The target is a DUF448 domain-containing protein from the Terrabacteria group: MDEQKIIRKCTACSKELSRDKLIKITVNNQKEVEIMPDSKFFGRSAYICKDIDCIEKAFKKGRIFKILKIKQDETLKEKIRAVLEN

The starting binder is a nanobody, numbered sequentially along its chain: QVQLQESGGGVVGPGGSLRLACAFSGRFGRIIKRAWFRQTPGEERDFVAAIEDLDGSTSYGDFVEGRFTITRDNAKNTVNLQMNFLKPEDTADYYCAAEIEDTGNYDDVYWGQGTQVTVSS

Predicted starting complex, target first:
Amino acid sequence: MDEQKIIRKCTACSKELSRDKLIKITVNNQKEVEIMPDSKFFGRSAYICKDIDCIEKAFKKGRIFKILKIKQDETLKEKIRAVLEN
Amino acid sequence: QVQLQESGGGVVGPGGSLRLACAFSGRFGRIIKRAWFRQTPGEERDFVAAIEDLDGSTSYGDFVEGRFTITRDNAKNTVNLQMNFLKPEDTADYYCAAEIEDTGNYDDVYWGQGTQVTVSS
């Protein structure tokens, strides 16, 4: 059985990578945000490479907030960066 | 526009079985994840099951306890829920949902209109 990877595009650099190489950010109808969400957390999702340069680019000029339709939140970048430490 | 349409709901006795189906129609991008949720009046939607589209991995809500099976058919663009050993507490409106690729480098979520399952004693 061939295992298929979920290929998604990074919002910062536009590279297409397997989901396991990307950070998924999901926003639900209540505007709650989960990073690397559980399977049951459904909502609008964006993807960023596990790379500090891409994280910085995603937050430049509020790009990620526009894509996810949420208001500016400086704590979000630090939470996403924390994924890189593991 | 994508449209999600459920079918297969109905009335069944305790211990019975039903098979729900959800068909995707219209214009849409790549489906990323398919799911079933359920809702009783006055409550929030409760997670039932999900299947990731490219690898087929599944997850279930704790209350399922091995009684339900989610499956998909990529050729027909459907997701199904086989429900066995039904209990009165399984009575609810069942909704299918999907995360689907949008043109803007993000995925969005879409919901069906629901199909009623009633398990009567």

Binding was never measured, and all structures and effects described here are computed predictions.

## Mutant 1: positions 99 and 108

In CDR3, Glu99→Pro with Asp108→Glu is predicted to be strongly affinity-reducing. The original residues form salt bridges with target Lys24 and Arg44, respectively. Proline removes a charge and constrains the backbone, but the mutant cannot be placed reliably on the target, leaving the cause uncertain.

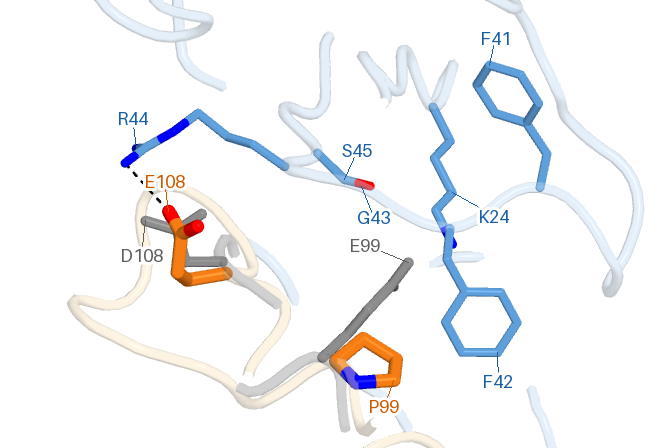
Glu99→Pro and Asp108→Glu with target Lys24, Phe42 and Arg44 (old side chains gray, new ones orange, target residues blue). These views use one predicted model apiece and draw its polar contacts as dashes; the text goes by what most predictions agree on, which may be fewer bonds.

## Mutant 2: CDR2 and CDR3

The mutant combining Leu54→Ile, Glu101→Gln, Asn105→Pro and Asp107→Ser is predicted to bind about as well as the working design, still the starting sequence. Positions 101 and 107 lose their salt bridges to target Arg8, although Ser107 keeps the backbone pairing with Ser45. New backbone hydrogen bonds from binder Pro105 to target Thr11, and Thr103 to Lys9, may compensate.

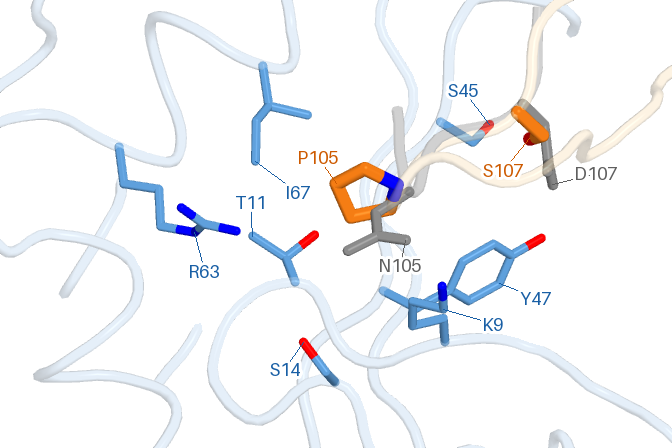
Asp107→Ser and Asn105→Pro with target Lys9, Thr11, Ser45 and Tyr47.

## Mutant 3: positions 33 and 108

Here Lys33→Arg and Asp108→Leu are examined together, and predicted binding is diminished. In CDR1, Arg33 adds a hydrogen bond to the backbone of target Phe41. Leu108 rests against target Arg44 but cannot form aspartate's salt bridge, and losing this polar interaction may be the cost.

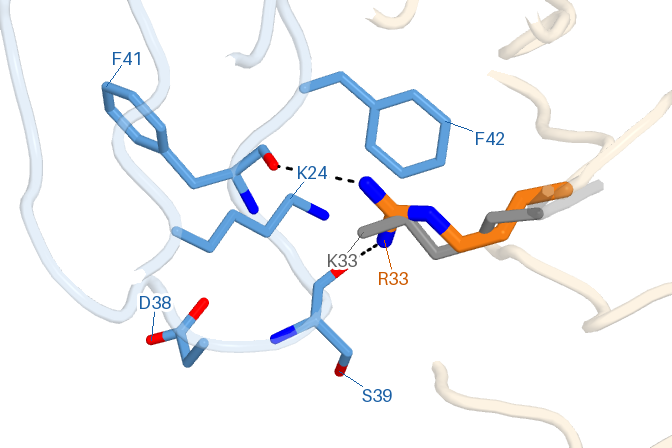
Lys33→Arg with target Lys24, Ser39, Phe41 and Phe42.

## Mutant 4: positions 59 and 99

Ser59→Thr with Glu99→Gln is expected to reduce affinity sharply. Thr59, in CDR2, gains contacts with target Ser39 and Lys40. Gln99 hydrogen-bonds to target Ser45 but gives up glutamate's contacts with Lys24, Phe42 and Gly43. Glutamine is similar in size, so the missing charge is a plausible cause.

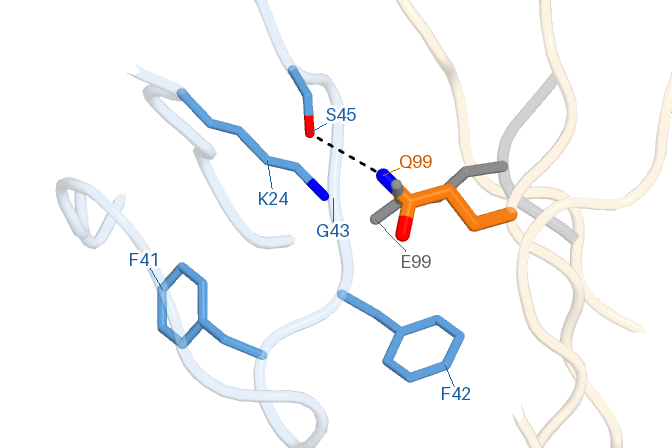
Glu99→Gln with target Lys24, Phe42, Gly43 and Ser45.

## Mutant 5: CDR1 and CDR3

The mutant carrying Lys33→Tyr, Ala35→Tyr, Asp107→Thr and Asp108→Glu is a weaker predicted binder than the working design. The binder shifts, and positions 33, 35 and 99 all lose target Phe42, perhaps because the tyrosines crowd its site. Thr107 also forfeits the salt bridge to target Arg8, while Glu108 preserves the one to Arg44.

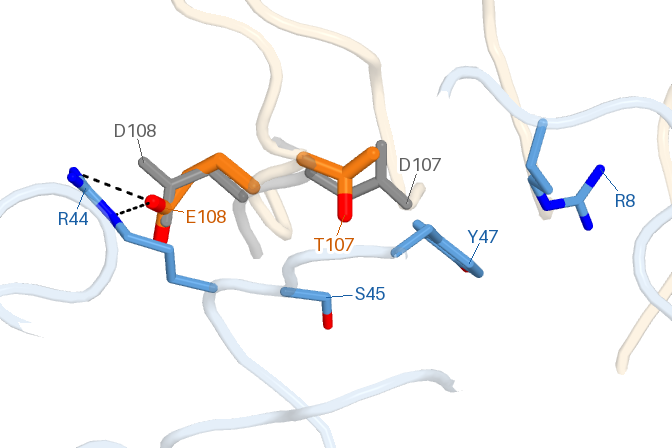
Asp107→Thr and Asp108→Glu with target Arg8, Arg44, Ser45 and Tyr47.

## Mutant 6: positions 55 and 109

Asp55→Ser and Val109→Thr together enhance predicted binding, and both enter the working design. Ser55, in CDR2, only grazes target Asp2. Thr109, in CDR3, keeps valine's contacts with target Phe42 and Gly43 while hydrogen-bonding to the Gly43 backbone. A similar shape with an added hydroxyl may explain the gain, though neither substitution is tested alone.

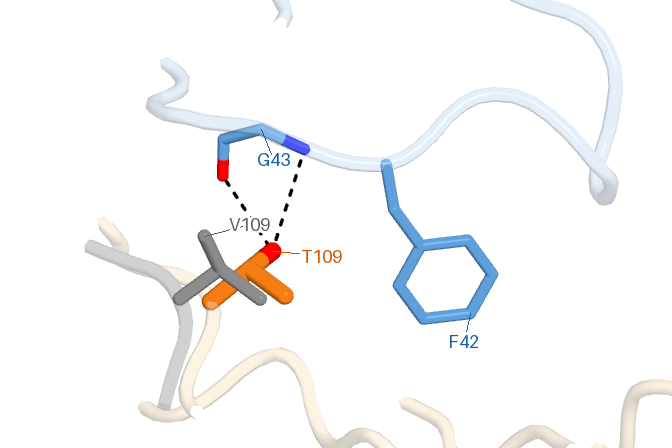
Val109→Thr with target Phe42 and Gly43.

## Mutant 7: position 32

In the modelled complex, Ile32→Asp is an affinity-enhancing substitution, and it is carried forward. This CDR1 residue trades a hydrophobic contact with target Ile6 for salt bridges with Arg19 and Lys24. A carboxylate evidently suits this basic patch better than a hydrocarbon side chain.

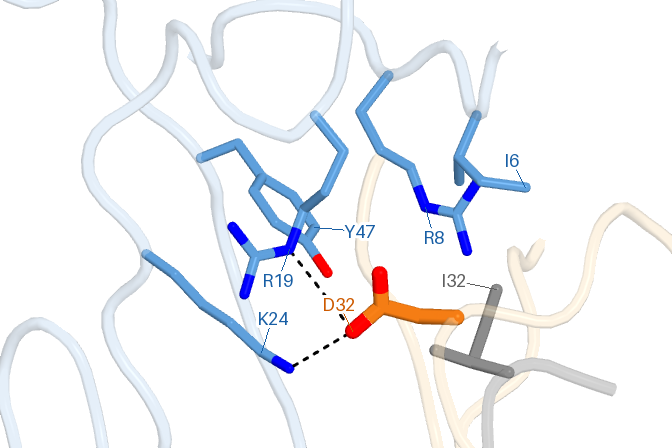
Ile32→Asp with target Ile6, Arg19 and Lys24.

## Mutant 8: positions 28, 104, 105 and 108

The mutant with Phe28→Tyr, Gly104→Leu, Asn105→Tyr and Asp108→Thr is a stronger predicted binder and becomes the working design. Leu104 lies against target Lys9 and pairs with its backbone, where glycine made no lasting contact. Tyr105 covers target Lys9, Cys10, Ser14 and Ile67 and hydrogen-bonds to Ser14, whereas asparagine only brushed Lys9. Thr108 holds target Arg44 by a hydrogen bond instead of a salt bridge, and Tyr28 stays outside the interface. The broader CDR3 footprint probably accounts for the gain.

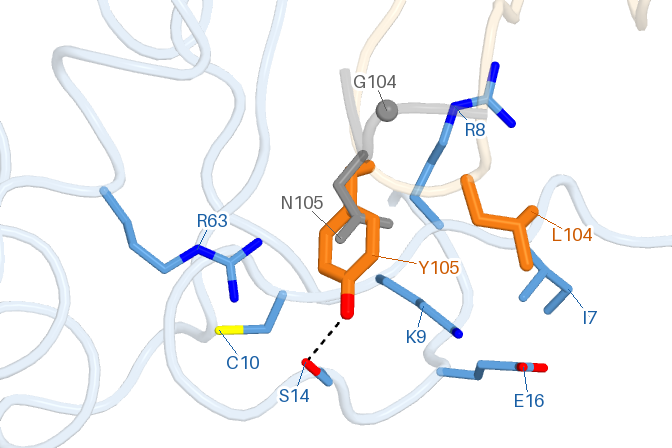
Asn105→Tyr and Gly104→Leu with target Lys9, Cys10 and Ser14.

## Mutant 9: position 107

Asp107→Tyr alone greatly diminishes predicted binding. Tyrosine retains the backbone pairing with target Ser45 and still touches Arg8 and Tyr47, but both it and binder Glu101 are left without salt bridges to Arg8. Because mutant 2 tolerates the same loss with a small serine here, the ring's bulk probably contributes.

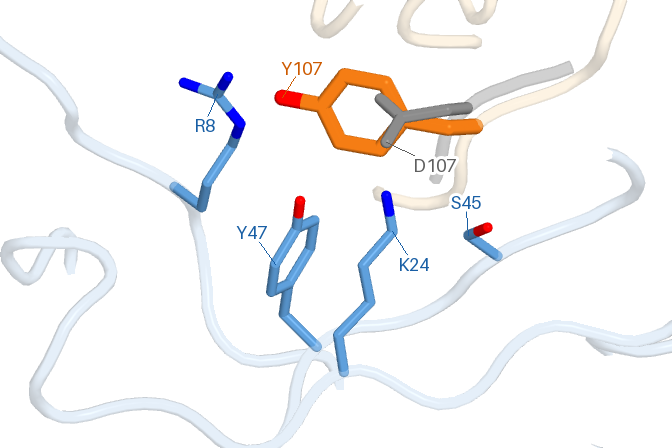
Asp107→Tyr with target Arg8, Ser45 and Tyr47.

## Mutant 10: positions 54, 99, 105 and 107

Combining Leu54→Phe, Glu99→Leu, Tyr105→Asp and Asp107→Thr is predicted to be strongly affinity-reducing. No dependable arrangement of the complex emerges, so new contacts cannot be assigned. The set removes the Tyr105 ring and the carboxylates facing target Lys24 and Arg8, any of which could matter.

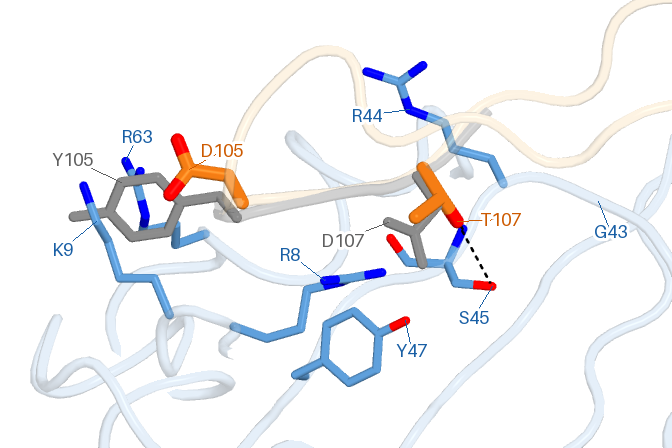
Tyr105→Asp and Asp107→Thr with target Arg8, Lys9, Ser45 and Tyr47.

## Mutant 11: positions 34, 35, 54 and 107

The mutant bearing Arg34→Met, Ala35→Val, Leu54→Tyr and Asp107→Glu is expected to bind far more weakly than the working design. Glu107 keeps aspartate's contacts and also reaches target Arg19, and Val35 still meets Phe42. Meanwhile, binder Asp32 loses target Lys24, Ala50 loses Phe42, and position 54 loses Asp2. These changes do not clearly explain so large a decline.

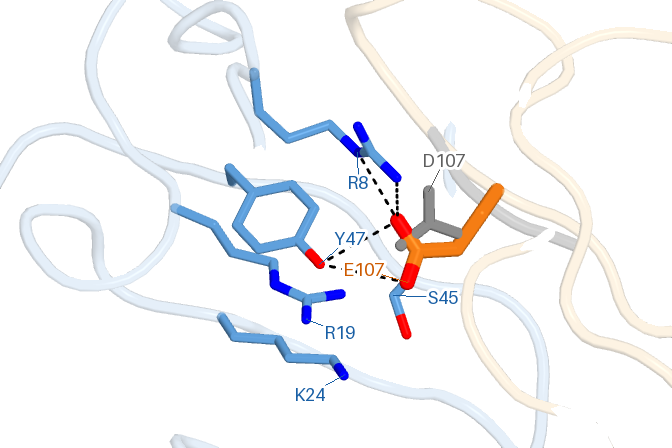
Asp107→Glu with target Arg8, Arg19, Ser45 and Tyr47.

## Mutant 12: position 33

Here Lys33→Arg is examined alone, and predicted binding is essentially unaffected. Both residues lie against target Phe42 and hydrogen-bond to the Ser39 and Phe41 backbones. Binder Asp32 loses its salt bridge to target Lys24 without evident cost. This neutrality points to Asp108→Leu as the likelier liability in mutant 3.

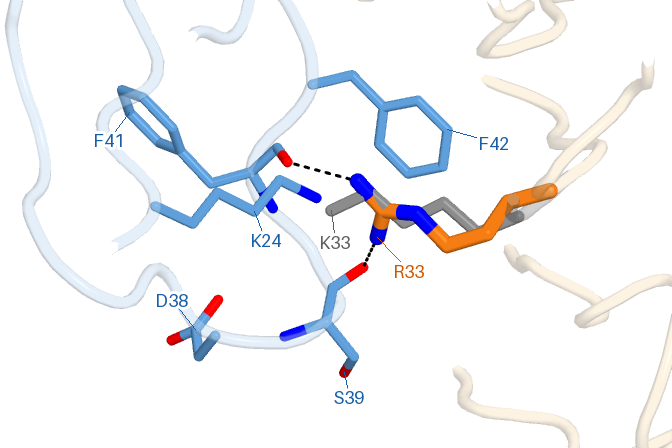
Lys33→Arg with target Lys24, Ser39, Phe41 and Phe42.

## Mutant 13: positions 52 and 53

In CDR2, Glu52→Ala with Asp53→Glu is roughly affinity-neutral in the prediction. Glu52 makes only glancing contact with target Ser39, and neither new residue engages the target consistently, so little appears to be at stake.

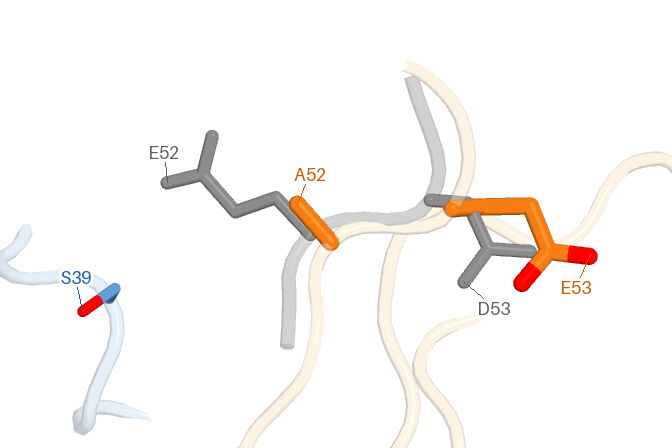
Glu52→Ala and Asp53→Glu with target Ser39.

## Mutant 14: positions 105 and 107

The mutant pairing Tyr105→Asp with Asp107→Gly is a weaker predicted binder than the working design. Asp105 forms a salt bridge with target Lys9 but abandons Cys10, Ser14 and Ile67. Gly107 keeps only the backbone pairing with target Ser45, losing Arg8 and Tyr47. The new ion pair apparently cannot offset these losses.

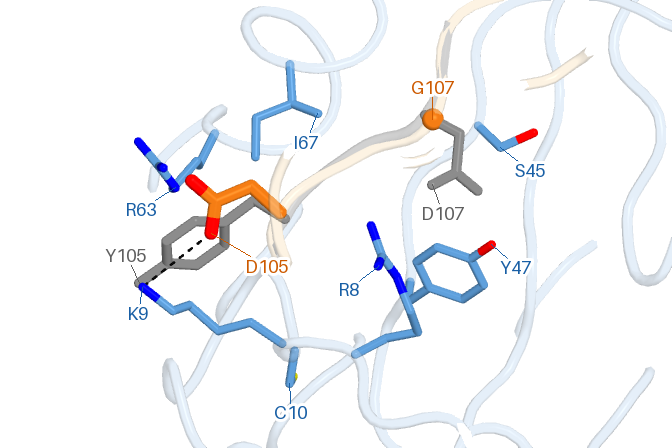
Tyr105→Asp and Asp107→Gly with target Arg8, Lys9, Ser45, Tyr47 and Ile67.

## Mutant 15: position 53

Asp53→Glu on its own leaves predicted binding about the same. The charge is conserved, and neither side chain makes sustained contact with the target.

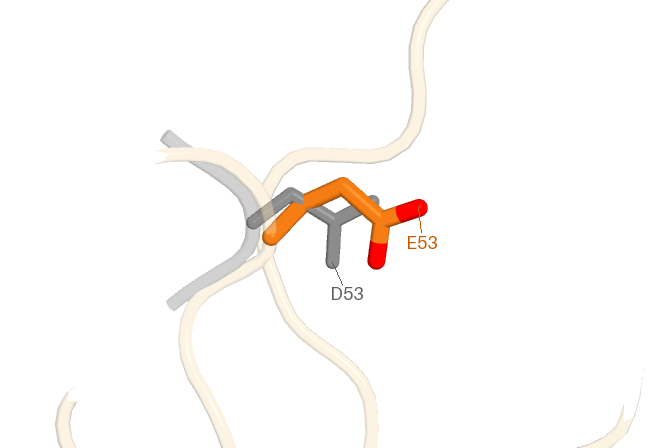
Asp53→Glu, with no target residue near enough to be drawn.

## Mutant 16: positions 33 and 57

Lys33→Arg with Ser57→Arg is predicted to be approximately affinity-neutral. Arg33 again reproduces lysine's contacts, and position 57, in CDR2, stays clear of the target with either side chain.

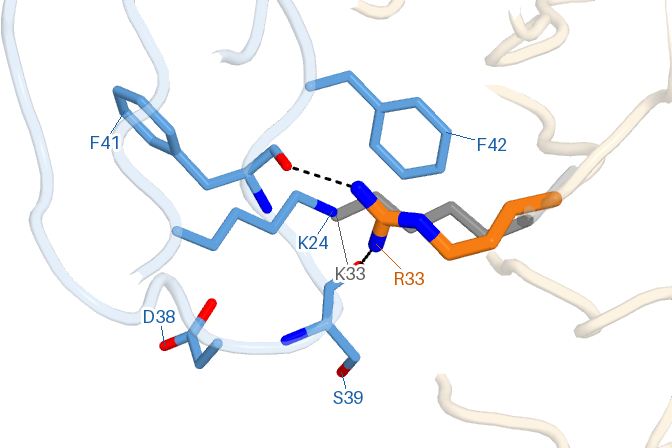
Lys33→Arg with target Lys24, Ser39, Phe41 and Phe42.

## The final design and the target's preferences

The best design is mutant 8, which includes the substitutions of mutants 6 and 7. Its interface is confidently modelled, and it is predicted to bind far better than the starting nanobody.

Its sequence is: QVQLQESGGGVVGPGGSLRLACAFSGRYGRIDKRAWFRQTPGEERDFVAAIEDLSGSTSYGDFVEGRFTITRDNAKNTVNLQMNFLKPEDTADYYCAAEIEDTLYYDTTYWGQGTQVTVSS

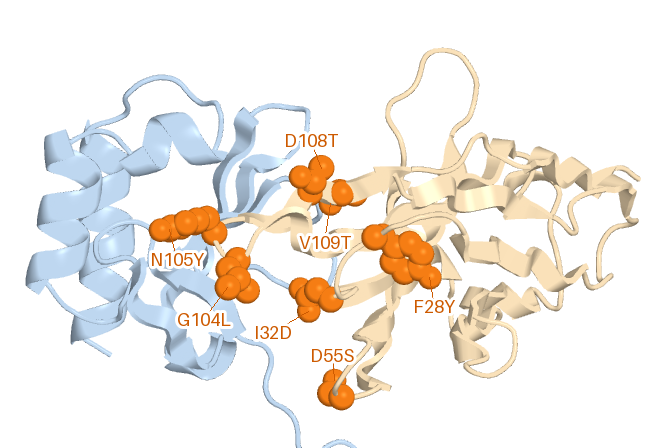
The whole final complex, with the target pale blue, the binder pale orange and side chains that differ from the start as orange spheres.

The predictions favor acidic binder residues facing the target's basic surface: Asp32 toward Arg19 and Lys24, Glu99 toward Lys24, and Glu101 and Asp107 toward Arg8. Asp32 and Asp107 have the most direct support, from single substitutions, and every mutant replacing Glu99 fares far worse, though always with other changes.

They also favor enclosing target Phe42 with binder Lys33 (or arginine), a small Ala35, Phe37, Ala50 and Thr109, the last also hydrogen-bonding to the target's Gly43 backbone. Leu104 and an aromatic Tyr105 suit the surface around target Lys9, and a polar residue at 108 suits Arg44. Binder positions 52, 53 and 57 appear permissive. The changes to avoid are bulk at 107 and, less certainly, loss of charge at 99, tyrosines at 33 and 35, leucine at 108, and aspartate in place of the ring at 105.